The target is the receiver domain of a response regulator from Planctomycetota, a kind of domain that bacteria use in two-component signalling. The site spans helices, a strand and nearby loops, with an exposed hydrophobic patch flanked by charged side chains.

Target sequence: MSESARKVLILSGDLFFTSSLRSAAESAGFAAEIDAMPNAQRFVPKLASEEYSAVVIDLESPGLDVSKVIEALPAEPRPRTIAFGPHVQVARLEAARQAGCDHVVSRGQISANLATLLTGEA

Starting design, a 72-residue minibinder: SVEKLLEFMERFIRYRDFPNPEFYRMFEDLYRSFVEAIESGDLSDEDMKEFRRKFRKLYRRYRAAERRARRQ

Every structure and binding outcome here was computed, and none was measured. Each step made a few swaps in the template, meaning the best design up to that point.

The first step combined F23L and L30I. The binder's Phe23 had grazed target Phe16, and its Leu30 had rested on target Leu15. Against the template, the variant lost on predicted affinity. Leu23 made no steady contact, Ile30 only brushed target Ala36, and binder Met26 also came off Leu15. Uncovering that hydrophobic side chain probably cost something.

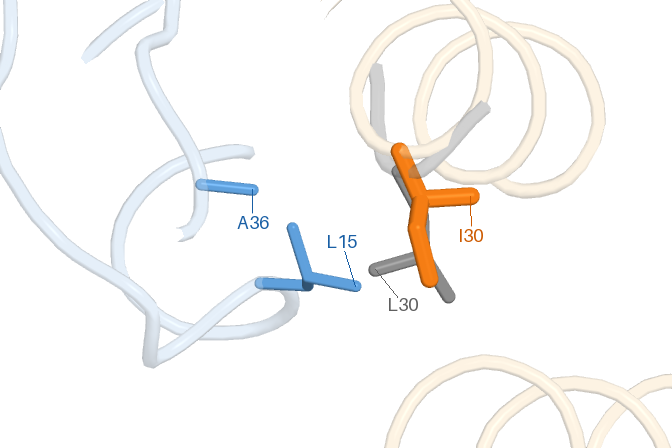
L30I near target Leu15 and Ala36, with the old side chain in gray, the new one in orange and target residues in blue. In every panel, a dashed line is a polar contact in that particular model; the discussion ignores those that don't recur across predictions.

Next came F23Y and K54M, the latter replacing a lysine that lay against target Gly13. The complex was predicted to form more readily, and this variant became the template. Tyr23 still just grazed Phe16, while Met54 spread over target Gly13, Ala36 and Met37. Binder Ser33 also gained a hydrogen bond to the backbone of target Ile34. A flexible, uncharged chain plausibly suited this nonpolar patch, though the two swaps were never separated.

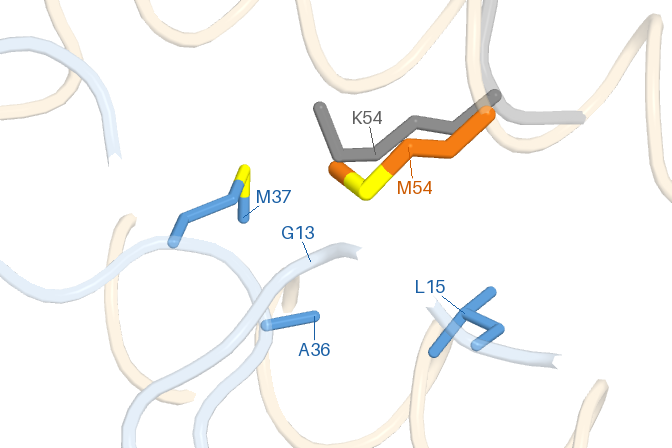
K54M beside target Gly13, Leu15, Ala36 and Met37.

R25A, E36F and L58A went in together. Binder Arg25 had leaned on target Arg22 and formed a salt bridge with Glu26. Binder Glu36 had paired with target Lys46, close to the like-charged Glu33, and binder Leu58 had touched target Phe16. The predicted advantage went to the template. Phe36 settled against target Arg42 and Lys46, but the alanines kept almost none of the old contacts, which may explain the loss.

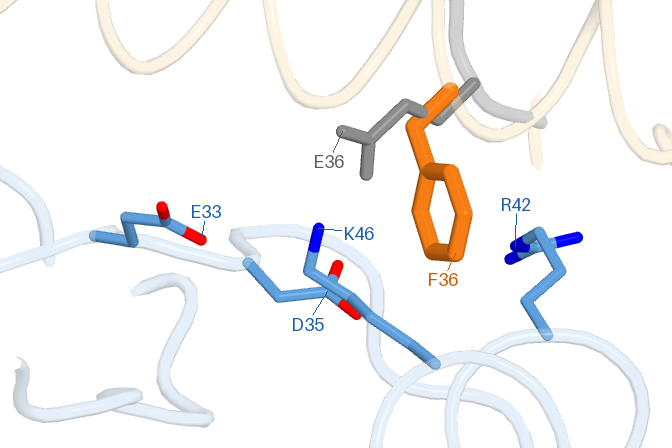
E36F among target Glu33, Asp35, Arg42 and Lys46.

R25E reversed the charge that paired with target Glu26, while L43W enlarged a loop residue that skimmed target Arg42. The variant was predicted to bind less strongly than the template. Trp43 reached target Met37, but Glu25 made only glancing contact with target Ser19 and Arg22. The missing salt bridge was a possible cause.

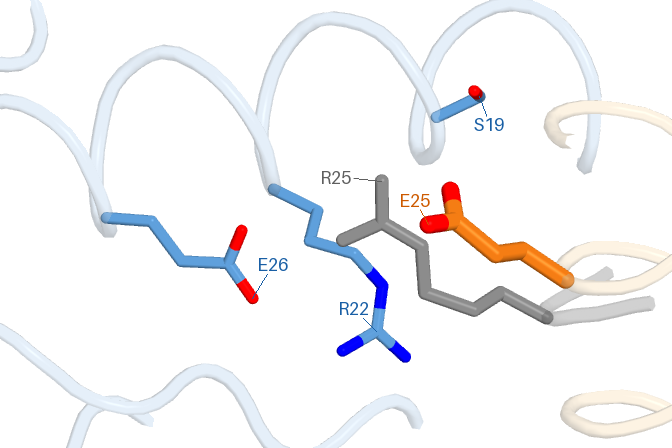
R25E near target Ser19, Arg22 and Glu26.

The following step paired E50W with A65S. Binder Glu50 had just reached target Pro62, and Ala65 had no steady partner. Predicted binding worsened. Trp50 covered target Gly13, Ala36 and Met37, exactly the residues that binder Met54 now lost. The big ring seemed to displace a useful neighbour without adding coverage.

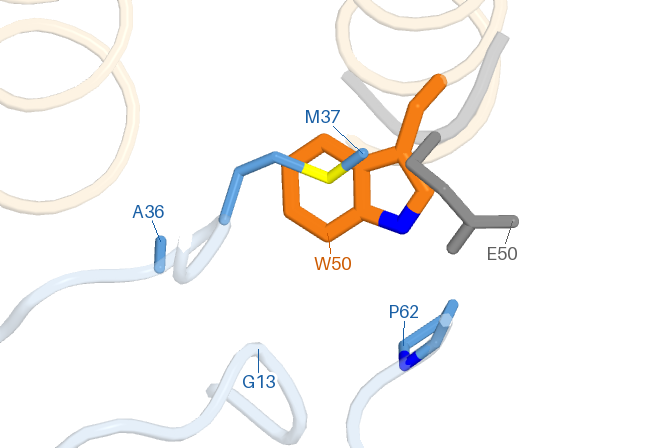
E50W with target Gly13, Ala36, Met37 and Pro62.

E22K and D29H replaced two binder acids. Glu22 had hydrogen-bonded to target Ser19, and Asp29 had formed a salt bridge with target Arg22 while touching Ile34. Predicted binding fell far behind the template's. The variant could not be placed reliably on the target, so its contacts were unknown, but removing negative charge near Arg22 was a reasonable suspect.

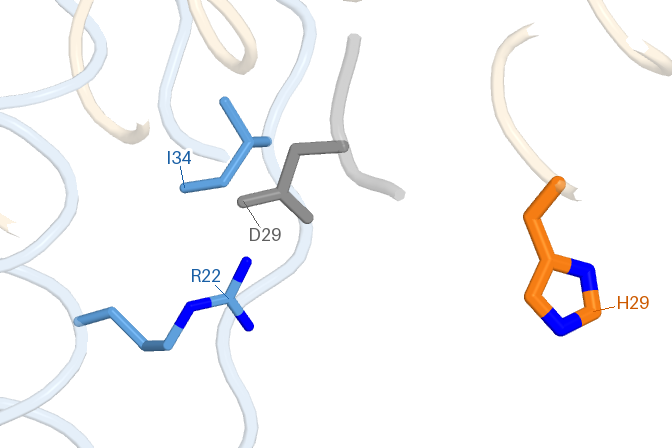
D29H near target Arg22 and Ile34, with the variant laid onto the template's pose.

D47K and E50Q changed the binder aspartate that paired with target Arg42 and the glutamate beside Pro62. The variant lost heavily on predicted affinity. Both new side chains lay on target Met37, and the salt bridge from position 47 was gone. A lysine would be expected to repel the arginine that the acid had attracted.

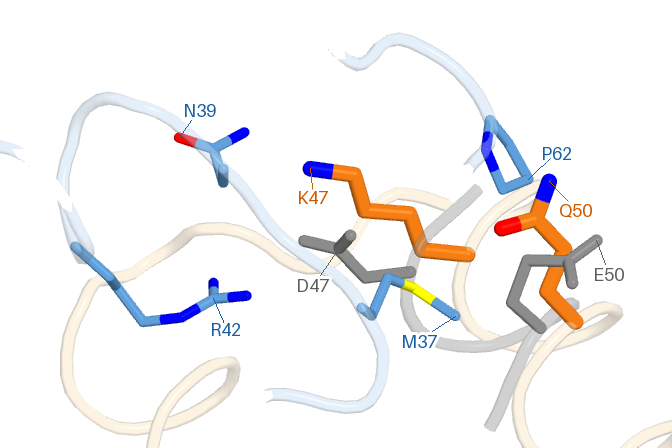
D47K and E50Q with target Met37, Asn39, Arg42 and Pro62.

D47E and E50R revisited those positions, lengthening the acid facing Arg42 and reversing the charge near Pro62. The complex was predicted to form far less readily, and no dependable binding arrangement emerged. Since position 47 kept its charge, Arg50 was the likelier culprit, perhaps because the target nearby was already positive.

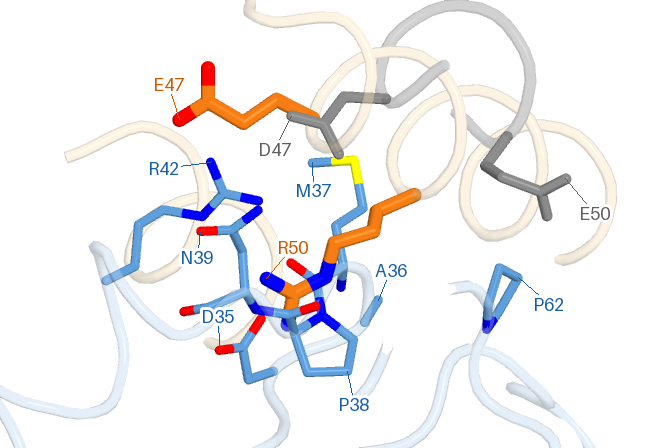
D47E and E50R near target Met37, Asn39, Arg42 and Pro62, overlaid on the template's pose.

D29P, D47A and E50M then replaced the partners of target Arg22 and Arg42, along with the glutamate at Pro62. The prediction favoured the template by a wide margin. Pro29 still touched target Ile34, Ala47 grazed Met37, and Met50 lay on Met37 and Pro62. That packing apparently could not repay two lost salt bridges, and proline may also have strained the helix.

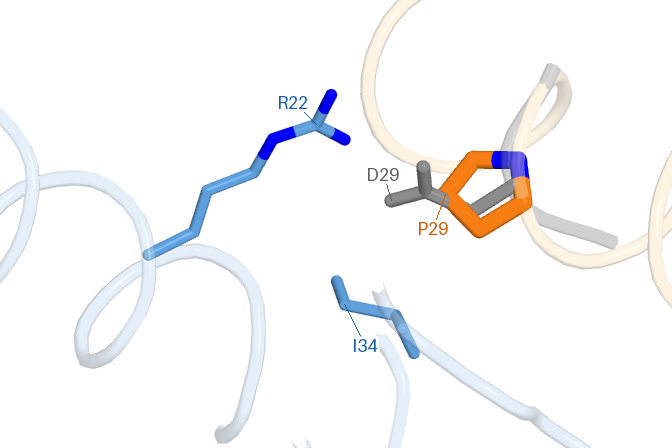
D29P beside target Arg22 and Ile34.

D29N and E50D were subtler, turning Arg22's partner into an amide and shortening the acid near Pro62. The variant was predicted to bind much less strongly. Asp50 touched target Met37, while Asn29 kept its contact with Ile34 but had no salt bridge. Asparagine is nearly aspartate's shape, which suggested that charge mattered here.

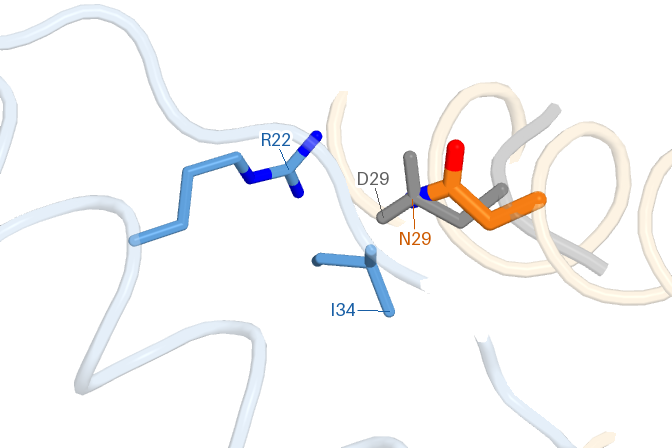
D29N beside target Arg22 and Ile34.

S33D, A37D and K57Y followed. Binder Ser33 had hydrogen-bonded to the backbone of target Ile34 and Ala36, binder Ala37 had sat against Arg42, and Lys57 had touched Phe16. Predicted binding worsened sharply, leaving no trustworthy model of the complex. Aspartate is larger than serine and cannot normally donate a side-chain hydrogen bond, so it may have fitted poorly against that backbone.

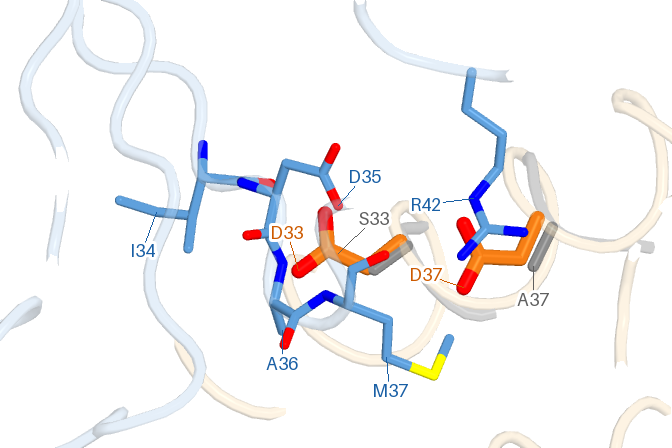
S33D and A37D near target Ile34, Ala36 and Arg42, overlaid on the template's pose.

E22D shortened the binder's link to target Ser19, and M54F put a ring where methionine had covered Gly13, Ala36 and Met37. Predicted binding trailed the template's. Asp22 lost the hydrogen bond, and Phe54 kept Gly13 and Met37 but missed Ala36. Either the shorter reach or the stiffer shape could have been responsible.

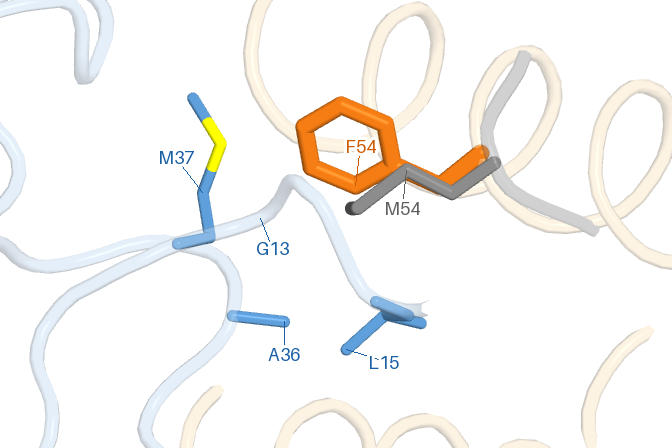
M54F beside target Gly13, Leu15, Ala36 and Met37.

D42T and D47E altered two binder aspartates that both formed salt bridges with target Arg42, with Asp42 also touching Gln41. The variant won on predicted affinity and became the template. Thr42 stayed on Gln41 and hydrogen-bonded to Arg42. Glu47 kept its salt bridge while adding a hydrogen bond to target Asn39 and contact with Met37, probably thanks to its extra carbon. Binder Glu50 and Phe51 also settled on Met37, as Phe34 and Met54 left it.

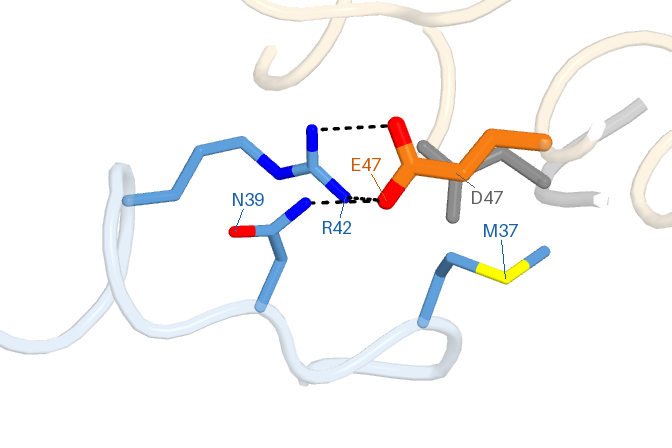
D47E with target Met37, Asn39 and Arg42.

D29E lengthened the acid paired with target Arg22, and M54L put a branched chain where methionine lay on Gly13 and Ala36. The complex was predicted to form much less readily, and its geometry was uncertain. Both swaps preserved the general chemistry, so exact length or shape may have mattered at one or both positions.

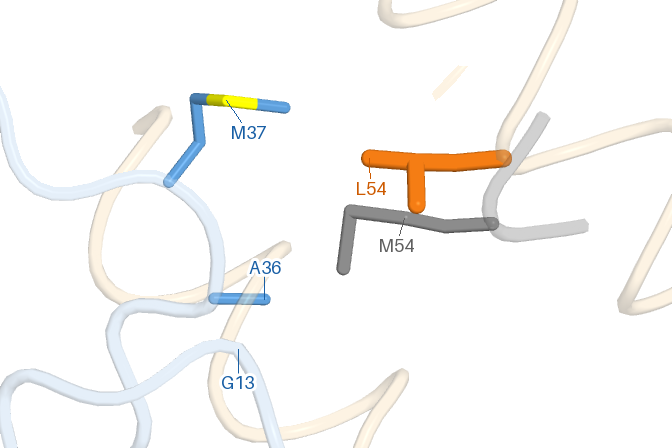
M54L near target Gly13, Ala36 and Met37, overlaid on the template's pose.

D29K, E36D and E47Y changed the binder's partners for target Arg22, Lys46 and Arg42, respectively. The template held a large predicted advantage. No reliable placement was found, but both arginines had lost an acid, and Arg22 would have faced a positive charge instead.

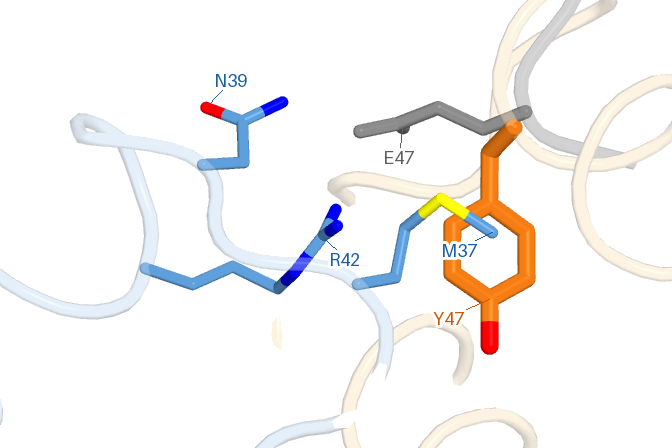
E47Y near target Met37, Asn39 and Arg42, overlaid on the template's pose.

R16E changed a binder loop residue with no steady target contact, and T42D returned aspartate to the position touching Gln41 and Arg42. The variant was predicted to bind about as strongly as the template, which stayed in place. Glu16 found no partner, and Asp42 traded the hydrogen bond for a salt bridge. This suggested that the earlier gain owed more to Glu47 than to Thr42.

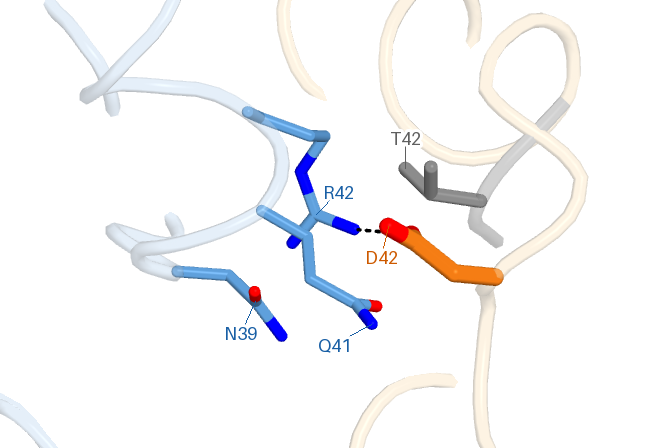
T42D with target Asn39, Gln41 and Arg42.

L6A and R16G, both at positions without steady target contacts, were combined with E36F, which replaced the glutamate between target Lys46 and Glu33. Predicted binding improved, and the variant became the template. Ala6 and Gly16 stayed clear of the target, while Phe36 lay against Arg42 and Lys46. The ring may have gained by covering their long carbon chains and removing repulsion from Glu33, though the other swaps could have helped indirectly. Its earlier appearance in a losing variant may have reflected the accompanying R25A and L58A.

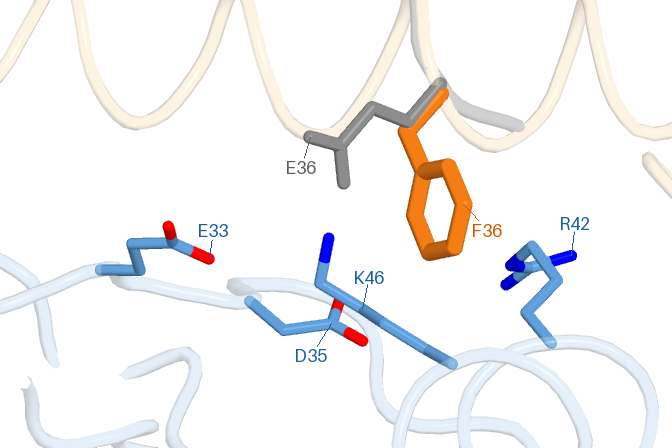
E36F among target Glu33, Asp35, Arg42 and Lys46.

F34L changed a binder residue that no longer touched the target steadily, and E50R replaced the glutamate now resting on Met37. Predicted binding fell far short of the template's, with no credible docked structure. Contacts could not explain this, but both variants carrying Arg50 had now fared the same way.

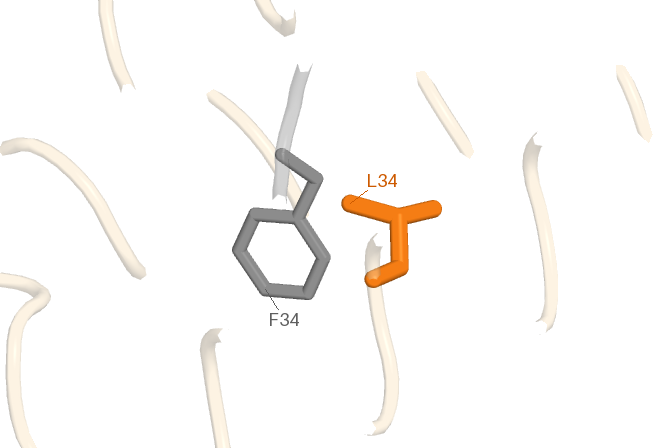
F34L overlaid on the template's pose, with no target residue close enough to be drawn.

The best design overall carried L6A, R16G, F23Y, E36F, D42T, D47E and K54M. It was predicted to bind far better than the starting design, with a confidently modelled interface.

Final sequence: SVEKLAEFMERFIRYGDFPNPEYYRMFEDLYRSFVFAIESGTLSDEEMKEFRRMFRKLYRRYRAAERRARRQ

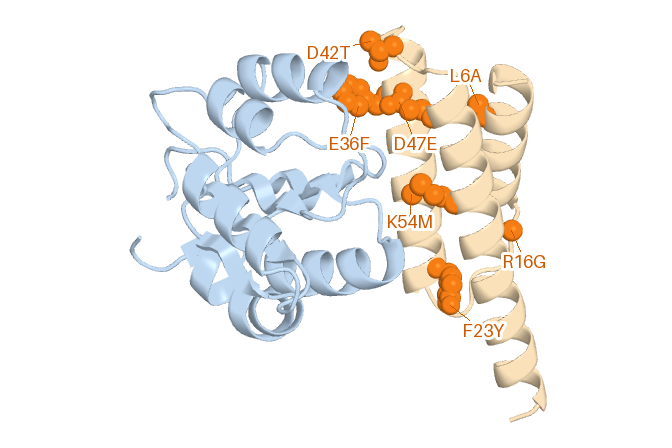
The whole final complex, with the target in pale blue, the binder in pale orange and side chains that differ from the start as orange spheres.

For this target, the predictions favour well-placed acids around a hydrophobic centre. Binder Asp29 pairs with target Arg22, and Glu47 pairs with Arg42 while reaching Asn39 and Met37. Between them, binder Tyr23, Met26 and Leu30 cover target Leu15 and Phe16, the small Ser33 bonds to the backbone of Ile34 and Ala36, and Glu50 and Phe51 rest on Met37. A flexible methionine suits position 54, against target Gly13. Around Arg42, the predictions favour phenylalanine at 36, small residues at 37 and 40, and either threonine or aspartate at 42.

They argue against replacing Asp29, even with glutamate, losing the acid at 47, putting arginine or tryptophan at 50, and adding charge at 33 and 37. Because the swaps always came in groups, these preferences are inferences, best supported where several variants agreed.